Student: How can an antibody cover exposed hydrophobic side chains on beta strands while also satisfying the charged and polar groups around them? That is the problem posed by this site on the bacterial ATP synthase epsilon chain.

The target is: MALNVELVSPTQQVWSGQAVMVSARTTDGDLGILPGHTPLFGVLVDGAVSIKGVDGTTKEFNVQGGFLSVSNNRVSILTESVN

The starting Fv is: VH: QVQLVQSGAEVKKPGSSVKVSCKASGGSFKYSIFSWVRQAPGQGLEWMGGIVSILGYANYAQKFQGRVTITADESTSTAYMELSSLRSEDTAVYYCARLVPKKLPGAPGHLLVMEIWGQGTTVTVSS VL: QSALTQPASVSASPGQSITISCTGTSSDLGENSVVSWYQQHPGKAPKLLIFDNSRRLSGVSHRFSGSKSGNTASLTISGLQAEDEADYYCSSPDGLFGTVFGTGTKVTVL

The predicted pose of the binder on its target:
């Protein structure tokens, strides 16, 4: 039904909440993550991560590298820095 | 070629803490992802937590939240697991494992698998 | 999170085939989850055999095969040999770096 998302850096949790979609760019290509997605790990390239919340709002974060992990509707975005 | 070598066996009293080391050799430590798994005598495998070494970001199984701390030291290529407030049921063999990304066929992304394991560290908790 | 359920033991004679089941809830082992299988000989660390339901790790005998249907995954060992006598565990990913293991199955070669 919804994704449980966290976006973190070594120093802080930048965003946390429930979402209907997460978009990101990885070294293997661009991803769109919806609820029910199978387990996935990706290496992020510098660029935008877009999170569409269950409330209809969309947040965009510019990340510099990092990792994306998806499992059991949990999406973790671990980045070195956010602009 | 990648090896994980763990610290030696420990005997501990209830209420104390133990810190187990896992030294990696071969391959890159900096971007490595490590997990800790334990196995009580005659019992199955139980995931405790993991860490991505470059970010120092750890995640823990709910059962161990508050008692376990997992860290990584890039300068020595060593991951650590510390378990506090030990009880007799914490008697177990503690393994570290390295998660290896496997490319998904026909799709972007990888699947992390526990392919590389340390030899295990026996921790005995007794009065 | 509950452990994935496996039979406690399975036995067969050399040359026979066995199948080990691994069953979870829809949240642990549902349609959108994947399973790995490990072999563990006494006194040794677990050894990964199968991941992503059915993909064999390089160097693993083709006698080992995996499948998943619904909330149940299966490991089949064909042409059973003495060295296959060991404990076997299934697992599936559960959150960031997380894994839920099965209860384990002891395989005995008669």
């Amino acid at each position: 039904m919804a994704l449980n998302v966290e976006l973190v850096s070594p120093t802080q949790q930048v965003w946390s909440g429930q979402a209907v979609m997460v978009s990101a760019r990885t070294t293997d290509g661009d991803l769109g993550i919806l609820p029910g997605h199978t387990p996935l790990f990706g290496v992020l390239v510098d660029g935008a991560v877009s999170i569409k919340g269950v409330d209809g709002t969309t947040k965009e974060f510019n990340v510099q590298g990092g990792f994306l992990s998806v499992s059991n509707n949990r999406v973790s975005i671990l980045t070195e820095s956010v602009n | 070629q990648v090896q994980l070598v763990q610290s030696g066996a420990e005997v501990k009293k209830p209420g104390s803490s133990v810190k187990v080391s896992c030294k990696a050799s071969g391959g890159s430590f900096k971007y490595s992802i490590f997990s800790w798994v334990r196995q009580a005598p005659g019992q199955g495998l139980e995931w405790m937590g993991g860490i991505v070494s470059i970010l120092g970001y750890a995640n823990y199984a709910q059962k161990f939240q508050g008692r376990v701390t997992i860290t990584a030291d890039e300068s020595t290529s060593t991951a650590y697991m510390e378990l506090s407030s030990l009880r007799s049921e914490d008697t177990a063999v503690y393994y570290c494992a390295r998660l290896v990304p496997k490319k998904l066929p026909g799709a972007p992304g990888h699947l992390l698998v526990m392919e590389i394991w340390g030899q295990g560290t026996t921790v005995t908790v007794s009065s | 999170q509950s452990a994935l359920t496996q039979p406690a033991s399975v036995s067969a004679s050399p040359g026979q085939s066995i199948t080990i089941s691994c069953t979870g809830t829809s949240s642990d082992l549902g349609e959108n989850s994947v399973v790995s299988w490990y072999q563990q000989h006494p006194g040794k660390a677990p050894k990964l055999l199968i991941f992503d339901n059915s993909r064999r790790l390089s160097g693993v005998s083709h006698r080992f095969s995996g499948s998943k249907s619904g909330n149940t995954a299966s490991l089949t060992i064909s042409g059973l040999q003495a060295e296959d006598e060991a404990d076997y565990y299934c697992s599936s990913p559960d959150g960031l770096f997380g894994t839920v293991f099965g209860t384990g199955t002891k395989v005995t070669v008669l």

Tutor: Nothing here is measured in a laboratory; both structures and outcomes are computed predictions. Numbering runs sequentially along each chain. Each variant is compared with the parent sequence, the best design so far, and replaces it only if it improves on it.

Student: Is the VH A107R variant predicted to bind more strongly?

Tutor: No, it appears comparable. Neither alanine nor arginine at this CDR-H3 position holds a steady target contact. Nearby, VH P108 shifts from target D28 to L40, while VH K103 loses its salt bridge to D28 and VH L104 leaves L40.

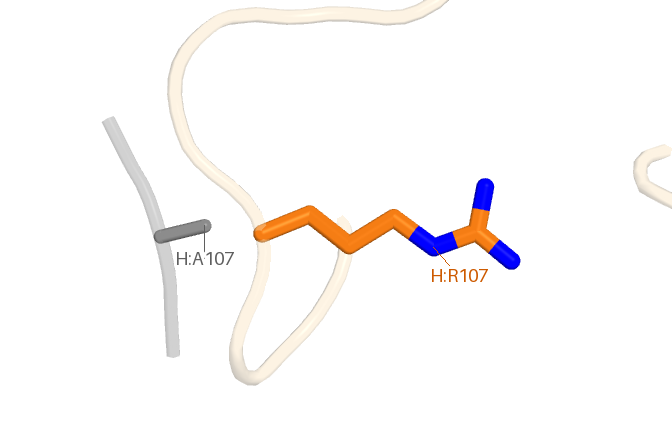
VH A107R is shown with no target residue close enough to draw; in close-ups, old side chains are gray, new ones orange and target residues blue. Throughout, dashed lines are the polar contacts of just the one model drawn; some don't hold up in repeat predictions, and the text doesn't count them.

Student: Does VH Y57W weaken or strengthen binding?

Tutor: It weakens predicted binding. The CDR-H2 tyrosine rests on target V8 and L78. Tryptophan keeps L78 and reaches S9, P10, F67 and T79, but leaves V8, and VH P108 loses target L31. The larger ring may fit less well despite touching more.

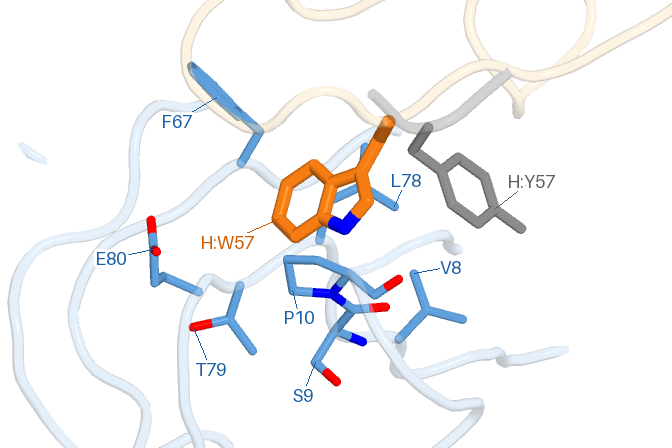
VH Y57W is shown with target V8, S9, P10, F67 and L78.

Student: Does VH L111F/VL G95E lose or gain affinity relative to the parent sequence?

Tutor: It loses much of its predicted affinity, and no reliable complex emerges. In the parent, VH L111 only grazes target P39, while the backbone of VL G95 in CDR-L3 hydrogen-bonds to target S71. Either added bulk could be disruptive, and the pair cannot be separated.

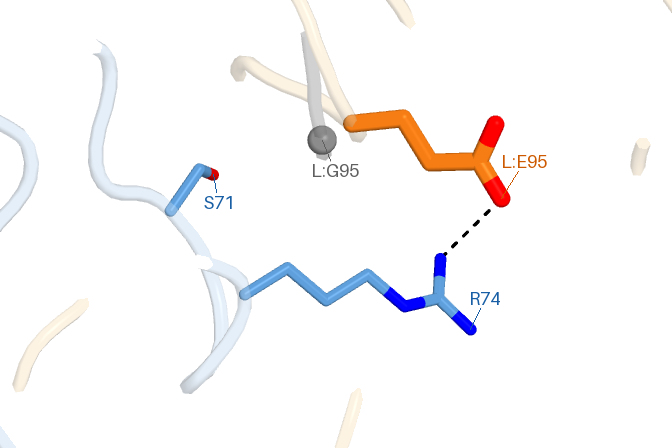
VL G95E is shown with target S71 and R74.

Student: Is VH Y57D beneficial, detrimental or neutral?

Tutor: Strongly detrimental in the prediction, leaving the binding arrangement uncertain. A short, charged aspartate is a poor substitute for a ring against target V8 and L78. Alongside tryptophan, this suggests the position needs both nonpolar surface and a particular size.

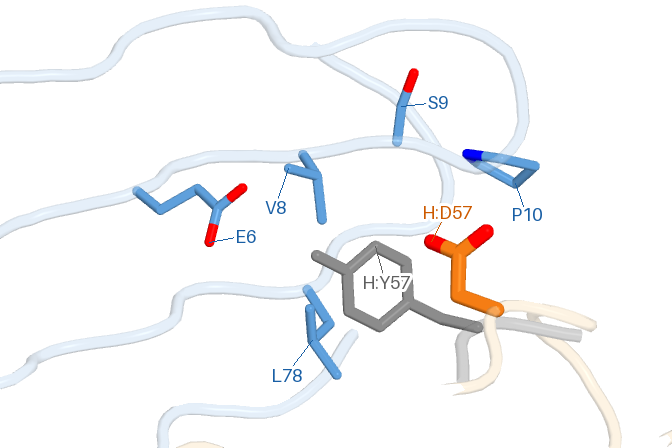
VH Y57D is shown with target E6, V8, S9, P10 and L78.

Student: Any binding benefit from VH L55K/VL N32F?

Tutor: No predicted benefit, no harm. In CDR-H2, lysine keeps leucine's contact with target E80 but gives up F67 and L78. In CDR-L1, phenylalanine still lies against target G36 but cannot make asparagine's hydrogen bond to its backbone. VH I54 also leaves F67, and the VH K103 salt bridge disappears. Perhaps in compensation, VL F97 reaches F67 and VH Y57 bonds to the target T79 backbone.

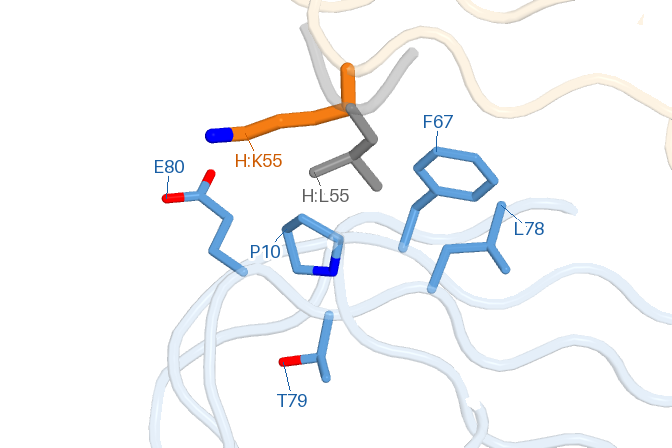
VH L55K is shown with target F67, L78 and E80.

Student: How does VH L112G/VL S27T bind compared with the parent sequence?

Tutor: It is predicted to bind far more weakly, without a dependable pose. Glycine removes the CDR-H3 leucine side chain that covers target F41, whereas VL S27 only brushes target N72. The lost hydrophobic contact is the likelier cause, though neither mutation is tested alone.

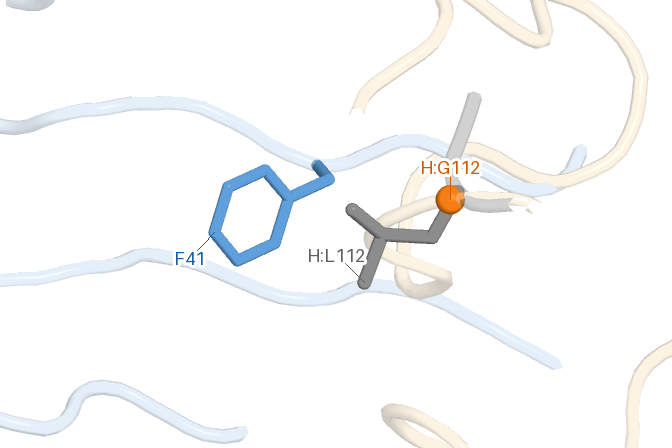
VH L112G is shown with target F41, with the variant laid onto the parent's pose.

Student: Is VH H110Y/L112K predicted to bind more strongly?

Tutor: No, it appears far weaker, and its placement is unreliable. In the parent, VH H110 hydrogen-bonds to target D28 and pairs backbone to backbone with F41. Lysine at VH 112 would put a charge where leucine meets the F41 ring, but this pair alone cannot assign blame.

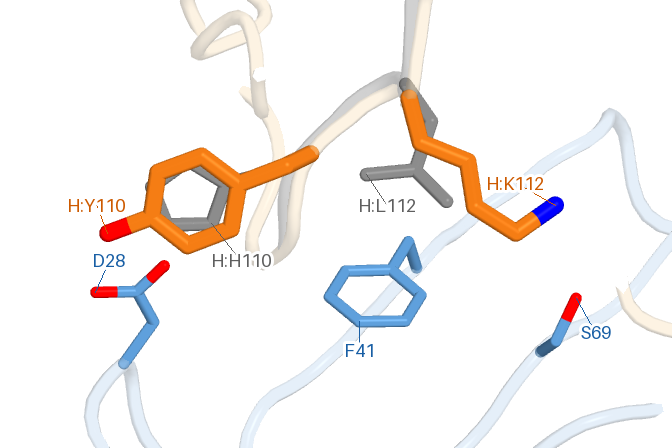
VH H110Y/L112K is shown with target D28, F41 and S69.

Student: Does VH H110Y alone weaken or strengthen binding?

Tutor: It strengthens predicted binding and joins the parent sequence. Tyrosine keeps the backbone bond with target F41 but drops the bond to D28, while VH L104 leaves target L40 and VH P108 leaves D28. These losses do not explain the gain. The result does implicate L112K in the preceding variant, consistent with F41 needing a nonpolar neighbor.

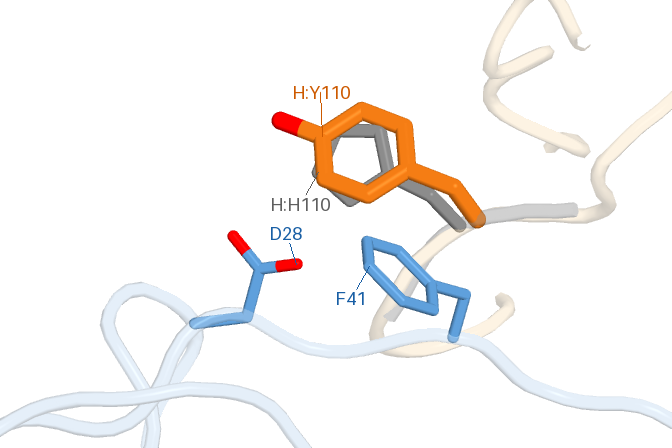
VH H110Y is shown with target D28 and F41.

Student: Does VH P108S/L111D gain or lose affinity?

Tutor: It loses heavily in predicted affinity, with no trustworthy pose. Serine replaces a rigid proline lying against target L31, and aspartate puts a charge where leucine skims target P39. Either could unsettle CDR-H3 or its nonpolar contacts.

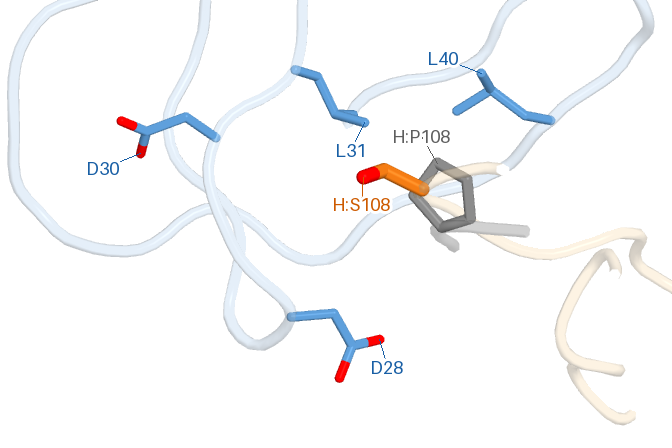
VH P108S is shown with target D28, D30, L31 and L40.

Student: Which label fits VH G109V: beneficial, detrimental or neutral?

Tutor: Detrimental, by a large predicted margin. Glycine's backbone hydrogen-bonds to target D28; valine loses that bond and leans on target L40. VH P108 and Y110 pick up contacts with D28, yet these do not rescue it. The loop probably needs a backbone shape that glycine adopts more easily than branched valine.

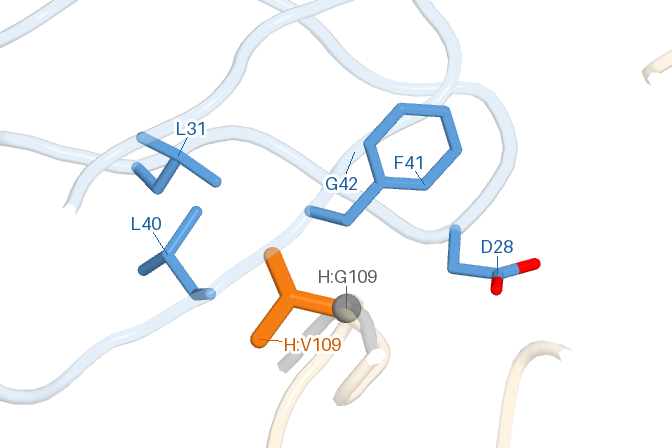
VH G109V is shown with target D28, L31, L40 and F41.

Student: Is there any benefit from VH K103P/Y110H?

Tutor: None; it is a predicted liability. Proline removes the CDR-H3 salt bridge to target D28 and holds no steady contact itself. Histidine regains its bond to D28, and the VH L104 and P108 contacts return. Because undoing the favorable tyrosine could itself account for the decline, the salt bridge's value remains unclear.

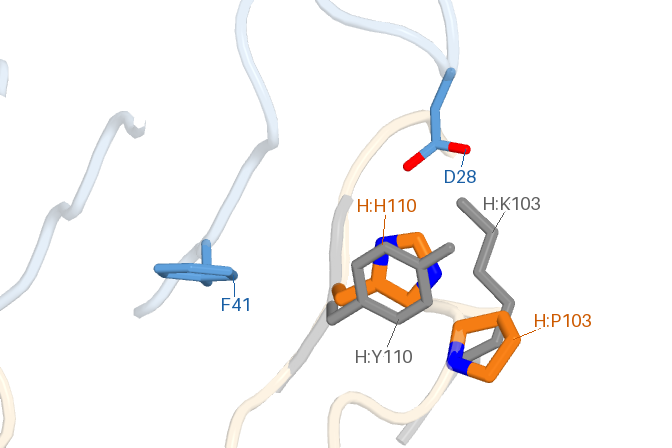
VH K103P/Y110H is shown with target D28 and F41.

Student: Describe how VL S33M binds compared with the parent sequence.

Tutor: It is expected to bind about as well. The CDR-L1 serine has only a glancing contact with target N72, and methionine makes no lasting one, so little seems to be lost or added.

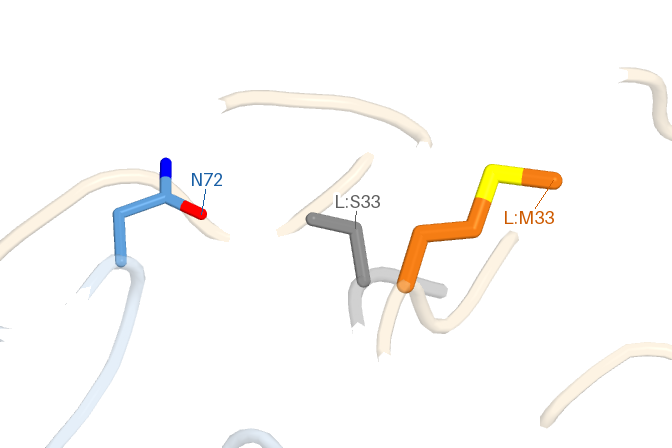
VL S33M is shown with target N72.

Student: With VH Y110 now present, is VH A107R predicted to bind more strongly?

Tutor: Yes, it appears stronger, and it is carried forward. Alanine has no steady contact, arginine just reaches target T38, and VL N32 stops lying against target G36. That hardly explains the gain. Since the same mutation is neutral with VH H110, its effect apparently depends on the rest of CDR-H3.

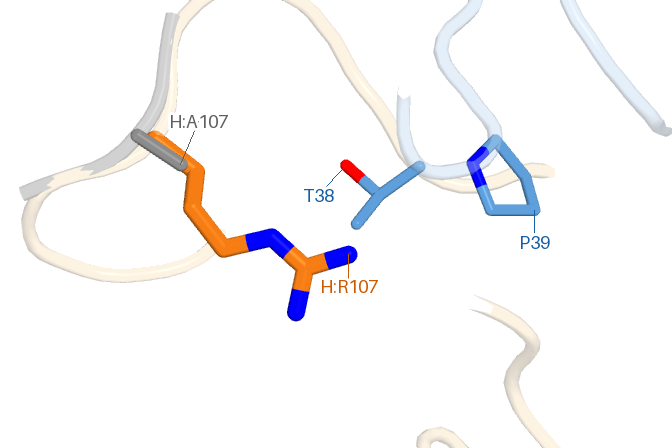
VH A107R is shown with target T38 and P39.

Student: Does VL L96I strengthen or weaken binding?

Tutor: It greatly weakens predicted binding. Both side chains at this CDR-L3 position sit against target S76 and L78. VL N32 even regains target G36, and VL S33 and P93 gain hydrogen bonds to target N72. The contacts do not account for the drop; isoleucine's branch near the backbone may strain the fit.

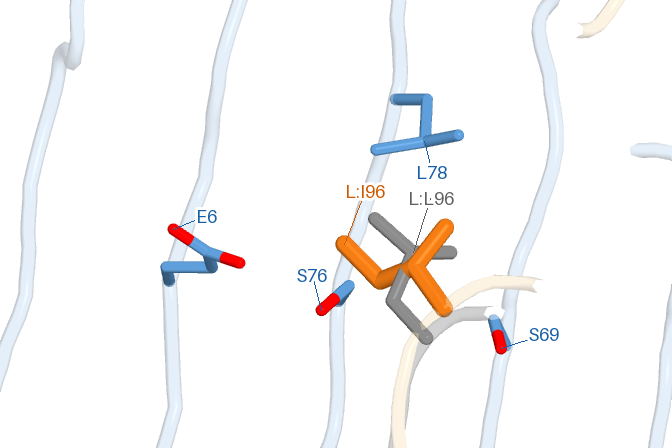
VL L96I is shown with target E6, S69, S76 and L78.

Student: Does VH I54H/VL S33N lose or gain affinity?

Tutor: It gains predicted affinity, and both mutations enter the parent sequence. In CDR-H2, histidine keeps isoleucine's contact with target F67, now ring against ring. Asparagine hydrogen-bonds to target N72, where serine has no steady contact; amides suit one another because each can donate and accept. VH Y57 also gains bonds to the target V8 and S9 backbone, while VL V34 loosens from target P39. Neither mutation can take sole credit.

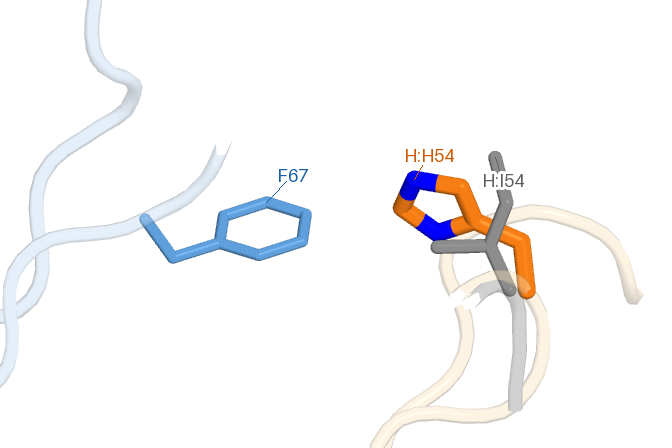
VH I54H is shown with target F67.

Student: Would you label VL D94H/G95A beneficial, detrimental or neutral?

Tutor: Detrimental, as predicted. In the parent, both CDR-L3 residues bond through their backbones to target S71, and the aspartate also bonds to N72. The replacements make only faint contact there. VL N32 also loses target T38, and VH Y57 its bond to T79. Either larger side chain may displace the loop.

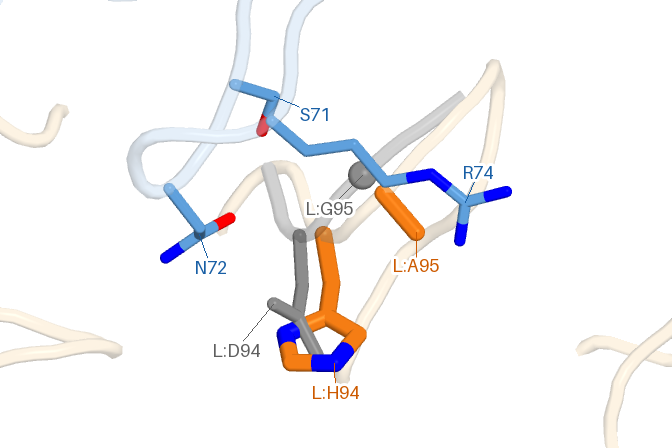
VL D94H/G95A is shown with target S71, N72 and R74.

Student: Any binding benefit from VL V34N/D94E?

Tutor: None; the predicted loss is large. In CDR-L1, valine lightly touches target T38 and P39, and asparagine only P39. Glutamate keeps aspartate's charge but loses its bonds to target S71 and N72. VH L111 settles onto P39, but VL N32 loses T38 and VL N33 its bond to N72. Side-chain length may matter at VL 94, although V34N could contribute.

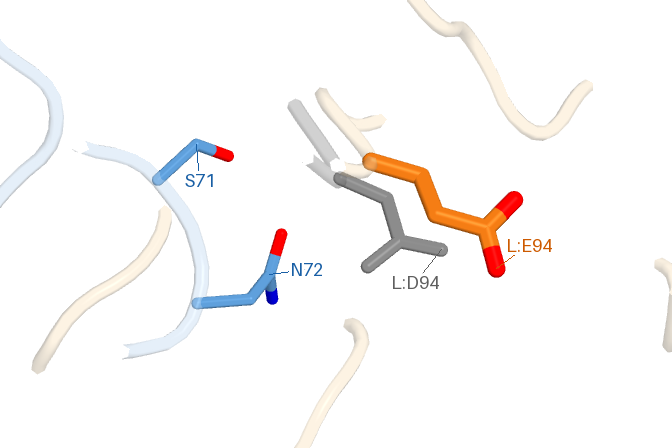
VL D94E is shown with target S71 and N72.

Student: Which design is best overall?

Tutor: The one carrying VH I54H/A107R/H110Y and VL S33N. It is predicted to bind far better than the start, with a confidently modelled interface.

Its sequence is: VH: QVQLVQSGAEVKKPGSSVKVSCKASGGSFKYSIFSWVRQAPGQGLEWMGGIVSHLGYANYAQKFQGRVTITADESTSTAYMELSSLRSEDTAVYYCARLVPKKLPGRPGYLLVMEIWGQGTTVTVSS VL: QSALTQPASVSASPGQSITISCTGTSSDLGENNVVSWYQQHPGKAPKLLIFDNSRRLSGVSHRFSGSKSGNTASLTISGLQAEDEADYYCSSPDGLFGTVFGTGTKVTVL

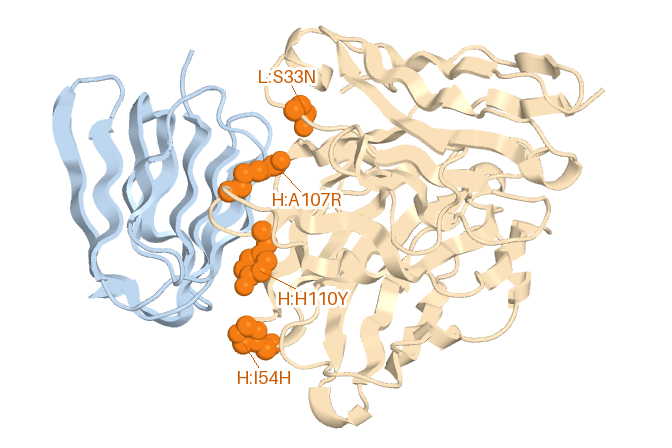
The final complex is shown with the target pale blue, the binder pale orange and side chains that differ from the start as orange spheres.

Student: What does this target want from a binder?

Tutor: The predictions favor well-fitted nonpolar cover for its strands: VH I33 and L112 on target F41, VH V52, H54 and L55 around F67, and VL L96 on S76 and L78. VH 57 suits tyrosine, which can cover target V8 and L78 while hydrogen-bonding to nearby backbone.

In CDR-H3, they favor glycine at VH 109 for its backbone bond to target D28, and tyrosine at VH 110, with arginine at VH 107 helping in that setting. VH P108 supplies contact with target L31 and L40. Around target S71 and N72, they favor compact residues that hydrogen-bond, namely VL N33, D94 and G95, though that evidence comes largely from paired mutations.

They disfavor aspartate or tryptophan at VH 57, lysine at VH 112, and branching near the backbone at VH 109 or VL 96. Extra contacts and conservative substitutions are no guarantee of better predicted binding, and a neutral mutation can merit another try once its neighbors change.